Designing a nanobody against a DUF3750 domain-containing protein

The target is a DUF3750 domain-containing protein from Rhodopirellula, possibly a single domain of it.

Target sequence: MSQQCETETIVDLWSARIPGLGRFAEHHWLVVCRETNADRWEVWQTPSESVASWGHLHRNLMRPSSGVGNGPGRIIQRWTGDDAVYLACRIESSPTAYPWHDRYRVYPGPNSNTFVQWVLGPLYTLGWRGFGRRYANSTRLAKAWANHDMHGRTACAVFDVENLSSVPRGV

Starting nanobody, numbered sequentially along the chain: EVQLVESGGGLVQPGGSLRLSCAASGGTISTEVMGWFRQAPGKEREFVAAIFVALDKTAYADSVKGRFTISADNSKNTAYLQMNSLKPEDTAVYYCAKFNMPGWSDWGQGTLVTVSS

Predicted starting complex, target first:
Amino acid sequence: MSQQCETETIVDLWSARIPGLGRFAEHHWLVVCRETNADRWEVWQTPSESVASWGHLHRNLMRPSSGVGNGPGRIIQRWTGDDAVYLACRIESSPTAYPWHDRYRVYPGPNSNTFVQWVLGPLYTLGWRGFGRRYANSTRLAKAWANHDMHGRTACAVFDVENLSSVPRGV
Amino acid sequence: EVQLVESGGGLVQPGGSLRLSCAASGGTISTEVMGWFRQAPGKEREFVAAIFVALDKTAYADSVKGRFTISADNSKNTAYLQMNSLKPEDTAVYYCAKFNMPGWSDWGQGTLVTVSS
């Protein structure tokens, strides 16, 4: 675990190739590090594994660097500064904001890569081995996310208002 | 939870063929990733083949590429492994599994394949 997060928020995007399927399939997860505490956030196909599970969304079921059967994962992108603060807010509000806690489908989604892509939005697009990522871009997901942000999470919405589009009119 | 039952194993001569079946119950396979693994005596379980059923995309271990074919029949809720040009090195207990992101789980009990002259 990195000590770089003692004085700043760091968000890392982690990846591991799935055993047997690694030619075309990866699992992704996010790690938020603050004040030396690292929290791993991911969606699993199996729901309700712990007290820190919201359906298929899980916090800290595995150590931050733990892979999925082929040794440890690897960091493929790191954010610091304002982007990390924004992403951490989205990640940490995902227990209430992520729309598919109770639904999982390997194809076309929503799956583990859908969650990660939903968090990342325009800041990063998962590679093609992140199958299911495109489900995060559905009109229903975008509308639901924007409505939730407008009503409850103004700090997390700062980047969205500036970067992408107007806040949706009512519901 | 999905229950998986393998069948079709047996004794076959080198160069022969077998088809393994993996019947699933307690859940449909049509949107899942199914796989075959094998374990020879004294060795660790190794990956053989996998299929993303909804995508009809397959992956194979190098040692079986060109000889083995994985497939699925959604109407029978069954995955198959067609094994051709069998070699003594293919002798193992073959296990069917369903992938539950991020790992393989829901394992069958295995079916023995013996390739011997």

All structures and outcomes here come from computation, and none has been measured experimentally.

1. The binder replacements F52→L/K57→R/M101→F underperform in silico against the starting design, our initial reference. In that design, binder F52 rests against target L21, F24 and F131, and K57 against target F24. Binder M101, in CDR3, sits among target I18, H27, Y104 and F131 and hydrogen-bonds through the backbone to target Q45. The mutant has no reliable modelled position, so the loss cannot be traced to a particular contact.

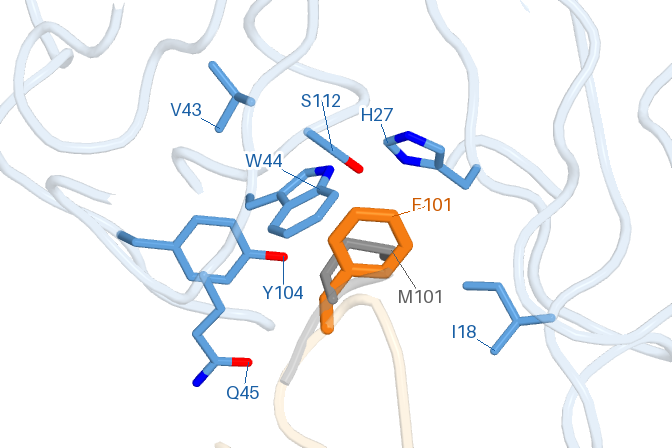
Binder M101→F near target I18, H27, Q45 and Y104, with the old side chain gray, the new one orange and target residues blue. Dashes in these pictures mark polar contacts in a single prediction; only those that persist from model to model count as bonds in the text.

2. K57→R/M101→F is predicted to bind worse. Binder R57 does not hold on to target F24, while F101 keeps the Q45 hydrogen bonds and trades target H27 for V106. With F52 retained the complex can be modelled, hinting that this ring helps seat the binder.

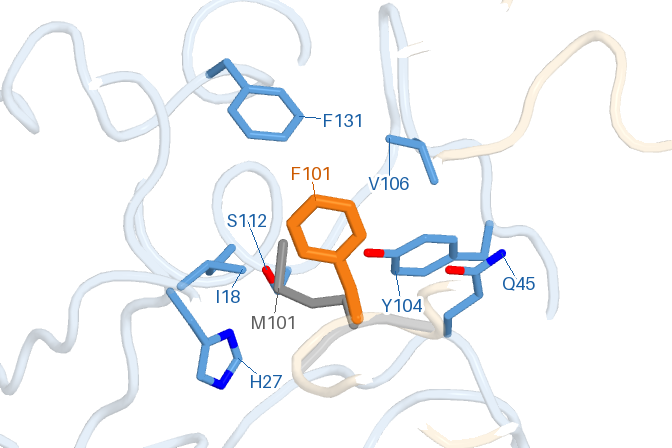
Binder M101→F with target I18, H27, Q45, Y104, V106 and F131.

3. F99→M is favored by the calculation and becomes the reference. Binder F99 touched target I18, whereas methionine also reaches L21, perhaps because a flexible chain fits these aliphatic neighbors better than a rigid ring. Other contacts shift too: binder F52 leaves target L21 and gains V106 and Y107, M101 exchanges H27 for V106, and W104 loses L21.

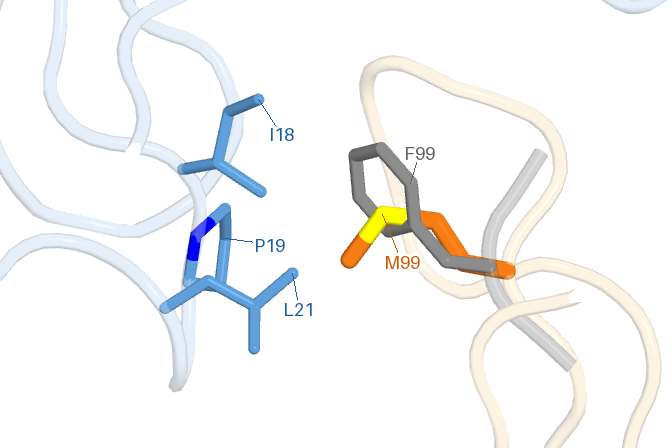
Binder F99→M beside target I18, P19 and L21.

4. V33→I/M99→F/M101→F underperforms in silico. In CDR1, binder I33 keeps target L21 and adds V106, and nearby A54 meets target Y107. However, F99 gives up target L21, and F101 swaps F131 for H27. Undoing the favorable methionine at 99 probably accounts for some of the decline.

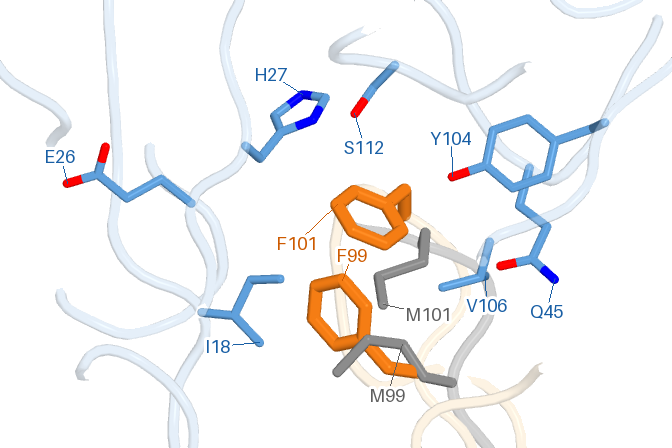
Binder M101→F and M99→F with target I18, H27, Q45, Y104 and V106.

5. K57→R leaves predicted binding essentially unchanged, and the reference keeps lysine. Both long, positive side chains lie against target F24 from CDR2. This points toward M101→F as the likelier liability in mutant 2.

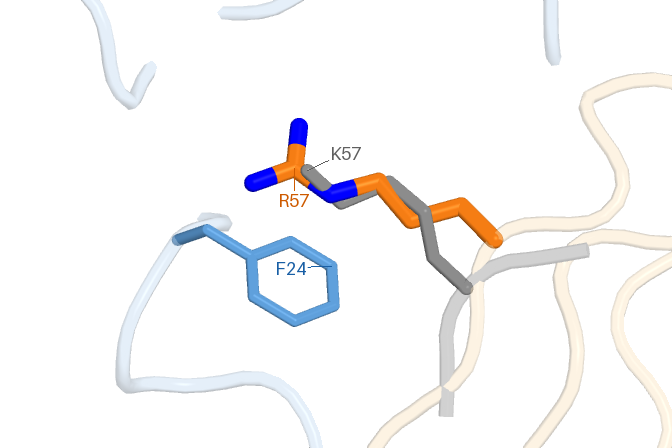
Binder K57→R beside target F24.

6. K57→M/M101→V/P102→I is strongly disfavored by the calculation. No dependable complex emerges. In the reference, binder P102 nestles against target H27, W44 and V68, next to the Q45 backbone pairing made by M101. Valine shortens the reach at 101, and isoleucine removes proline's backbone constraint. Either could matter, as could the lost charge at 57.

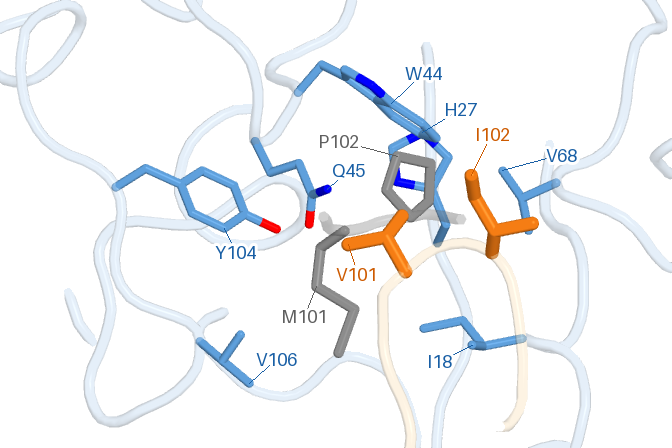
Binder M101→V and P102→I with target I18, H27, W44, Q45, V68 and Y104.

7. V33→S/A59→G/N100→D is predicted to bind far worse, and its placement is uncertain. Binder V33 covered target L21, while A59 only grazed G20 and N100 only grazed Q45 and T46. Serine offers a leucine little nonpolar surface, and aspartate brings charge near the backbone pairing. These are plausible costs, but they are not tested separately.

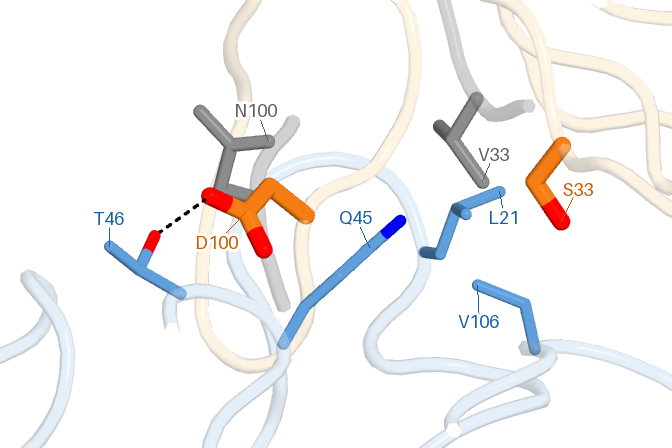
Binder N100→D and V33→S with target L21, Q45, T46 and V106.

8. T31→D/P102→R/G103→D underperforms by a wide margin in silico. The model finds no convincing arrangement. Binder T31 and G103 had merely brushed target V106 and V68, respectively, while P102 was well packed. All the replacements put charge beside largely nonpolar surface, where shedding water is likely to be costly.

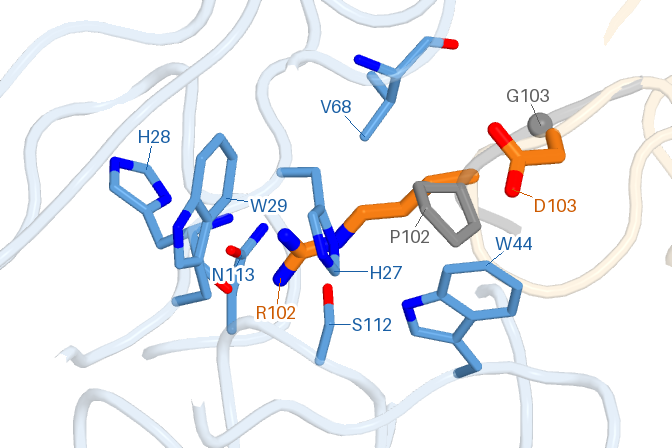
Binder P102→R and G103→D, overlaid on the reference pose, near target H27, W44 and V68.

9. F52→W/N100→D/M101→L is heavily disfavored by the calculation, leaving the binding geometry unresolved. Tryptophan enlarges binder F52 where it met target V106 and Y107, and leucine puts a branch into the pocket that held M101. N100→D recurs from mutant 7, which makes it suspect without establishing it as the cause.

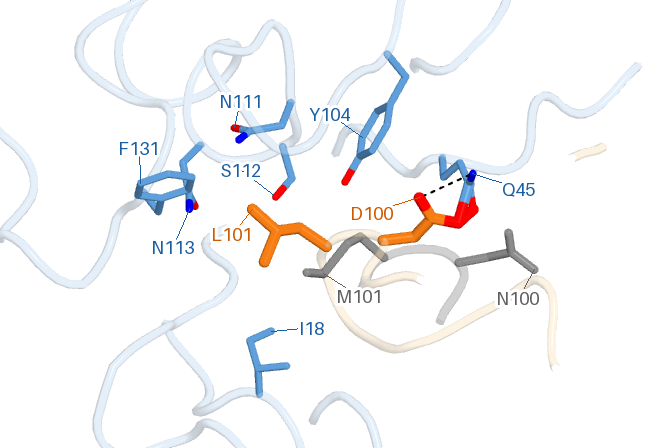
Binder M101→L and N100→D with target I18, Q45, Y104, S112 and F131.

10. T31→S/L55→N/P102→L is predicted to bind much worse. No trustworthy pose is available to explain why. The change at the edge, binder position 31, is conservative, but asparagine makes the contact with target Y107 polar, and leucine again removes the proline facing target H27, W44 and V68.

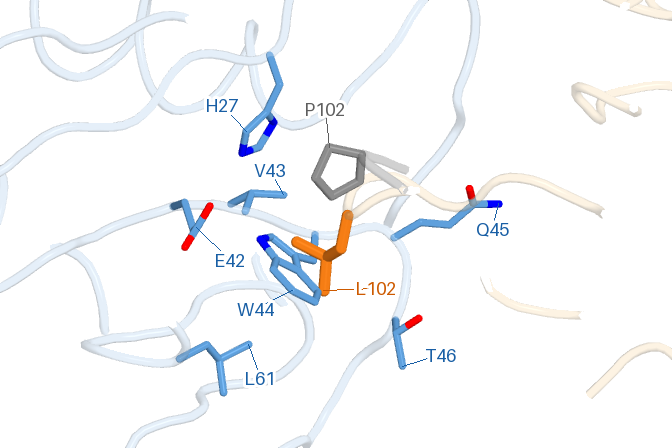
Binder P102→L, overlaid on the reference pose, near target H27, W44 and Q45.

11. V33→I/M101→W outperforms the reference in silico and takes its place. Binder I33 adds target V106 to L21. W101 preserves the Q45 hydrogen bonds and the packing on target I18, Y104 and F131, gives up V106, reaches A25 and H27, and hydrogen-bonds to H27 and S112. The indole's broad face and NH group seem suited to a hydrophobic pocket with polar partners, which phenylalanine's ring cannot hydrogen-bond to in this way. I33 made the same contacts in mutant 4, so tryptophan is the likelier driver, though neither replacement is isolated.

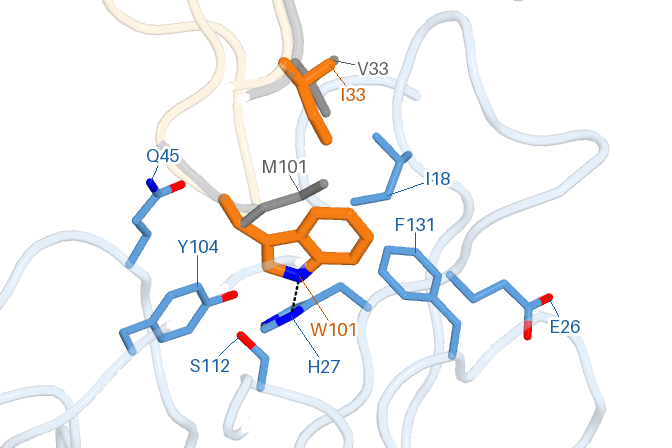
Binder M101→W and V33→I with target I18, H27, Q45, Y104, S112 and F131.

12. L55→A/A59→G/W101→Y is disfavored by the calculation. Binder A55 loses target Y107, although A54 picks it up, and G59 remains marginal. Y101 hydrogen-bonds to the target backbone at E26 and H27 but no longer packs against A25 or Y104. Binder W104 also loses its hydrogen bond to the target P19 backbone. Relief of a like-charge pairing, binder K65 near target R23, apparently does not make up for these losses.

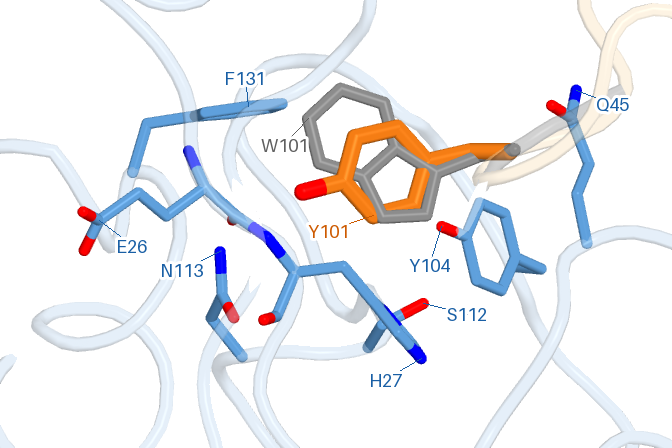
Binder W101→Y with target E26, H27, Q45, Y104, S112 and F131.

13. K57→R scores about level in silico, so the reference stands. Binder K57 now has no persistent partner, and arginine only skims target F24, consistent with the lack of change.

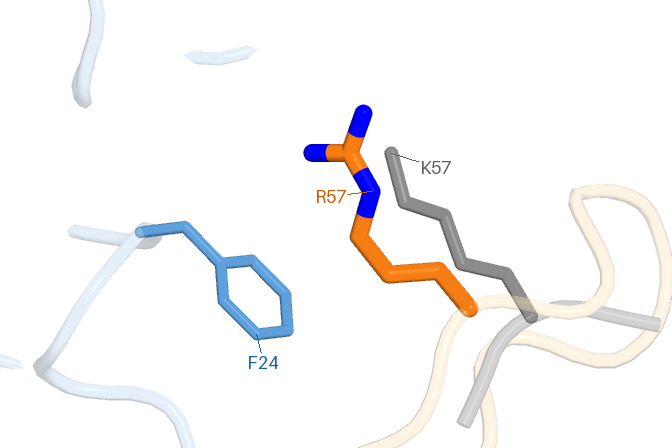
Binder K57→R near target F24.

14. V53→P/K57→R/G103→T is predicted to bind better and is carried forward as the reference. Binder T103 packs against target W44 and V68, where glycine had no stable contact, and R57 settles onto target F24. Position 53 has no steady target contact before or after, but proline may shape CDR2: binder A54 gains target Y107 and L55 gains F24. Binder W104 also regains target L21. Since K57→R alone was neutral, the gain probably involves T103, P53 or the combination.

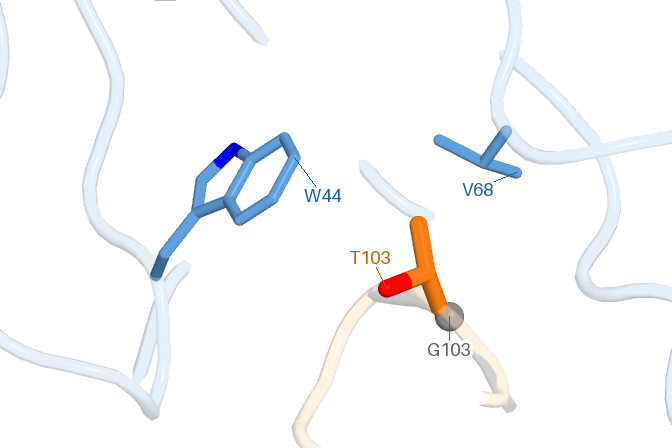
Binder G103→T beside target W44 and V68.

15. L55→I/P102→L/T103→I falls far below the reference in silico, with no credible docked structure. Binder L55 lay against target F24 and Y107, while P102 and T103 shared W44 and V68. The new side chains are all hydrophobic, which suggests that shape and backbone geometry matter here as well as nonpolar character.

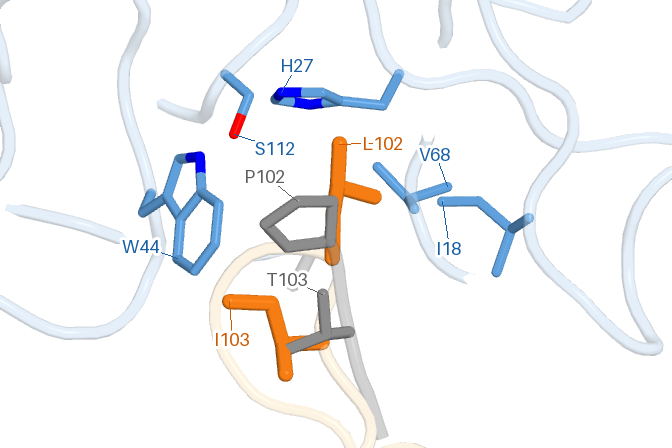
Binder P102→L and T103→I, overlaid on the reference pose, near target H27, W44 and V68.

16. A59→W/P102→L is sharply disfavored by the calculation and cannot be placed with confidence. Binder A59 lightly touched target G20, L21 and F24, where tryptophan may be too bulky. P102 again gives way to leucine, which may disturb its fit against target H27, W44 and V68.

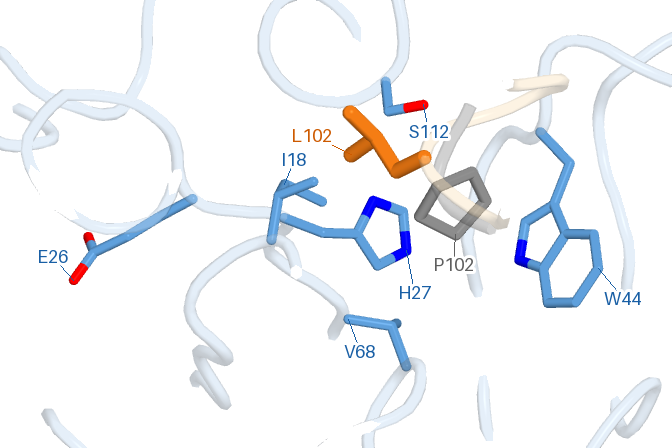
Binder P102→L, overlaid on the reference pose, near target I18, H27, W44 and V68.

The best design overall is mutant 14, carrying V33→I/V53→P/K57→R/F99→M/M101→W/G103→T relative to the start. It is predicted to bind far better than the starting nanobody, with a confidently modelled interface.

Final sequence: EVQLVESGGGLVQPGGSLRLSCAASGGTISTEIMGWFRQAPGKEREFVAAIFPALDRTAYADSVKGRFTISADNSKNTAYLQMNSLKPEDTAVYYCAKMNWPTWSDWGQGTLVTVSS

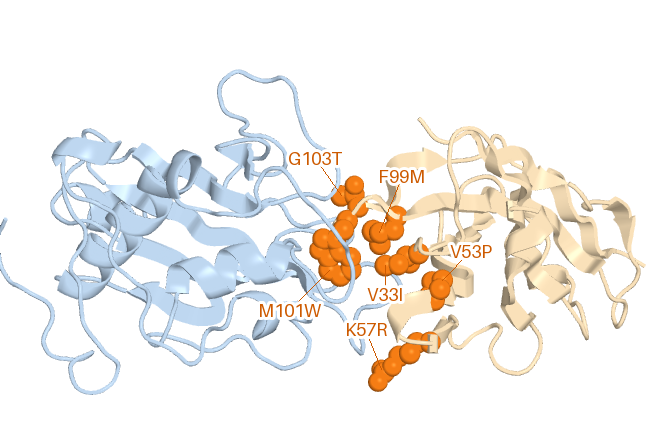
The whole final complex, with the target pale blue, the binder pale orange and side chains that differ from the start as orange spheres.

The predictions favor a binder anchored by CDR3. Position 101 does best with tryptophan, packed among target I18, A25, H27, Y104 and F131 and hydrogen-bonded to H27, while its backbone pairs with Q45. Flexible methionine suits position 99 beside target I18. Compact P102 and T103 cover target W44 and V68, and binder W104 engages target P19 and L21.

Around that anchor, the models favor nonpolar coverage: binder I33 on target L21, the F52 ring among target F24, V106, Y107 and F131, and L55 against F24 and Y107. Binder E32 retains its hydrogen bond to target Q45, and position 57 accepts lysine or arginine.

The clearest thing to avoid is replacing binder P102, since every mutant that does so is predicted to bind far worse, although always alongside other changes. With the same caveat, the calculations disfavor phenylalanine, tyrosine, leucine or valine at 101, aspartate at 100 or 103, and smaller or more polar residues at 33 and 55.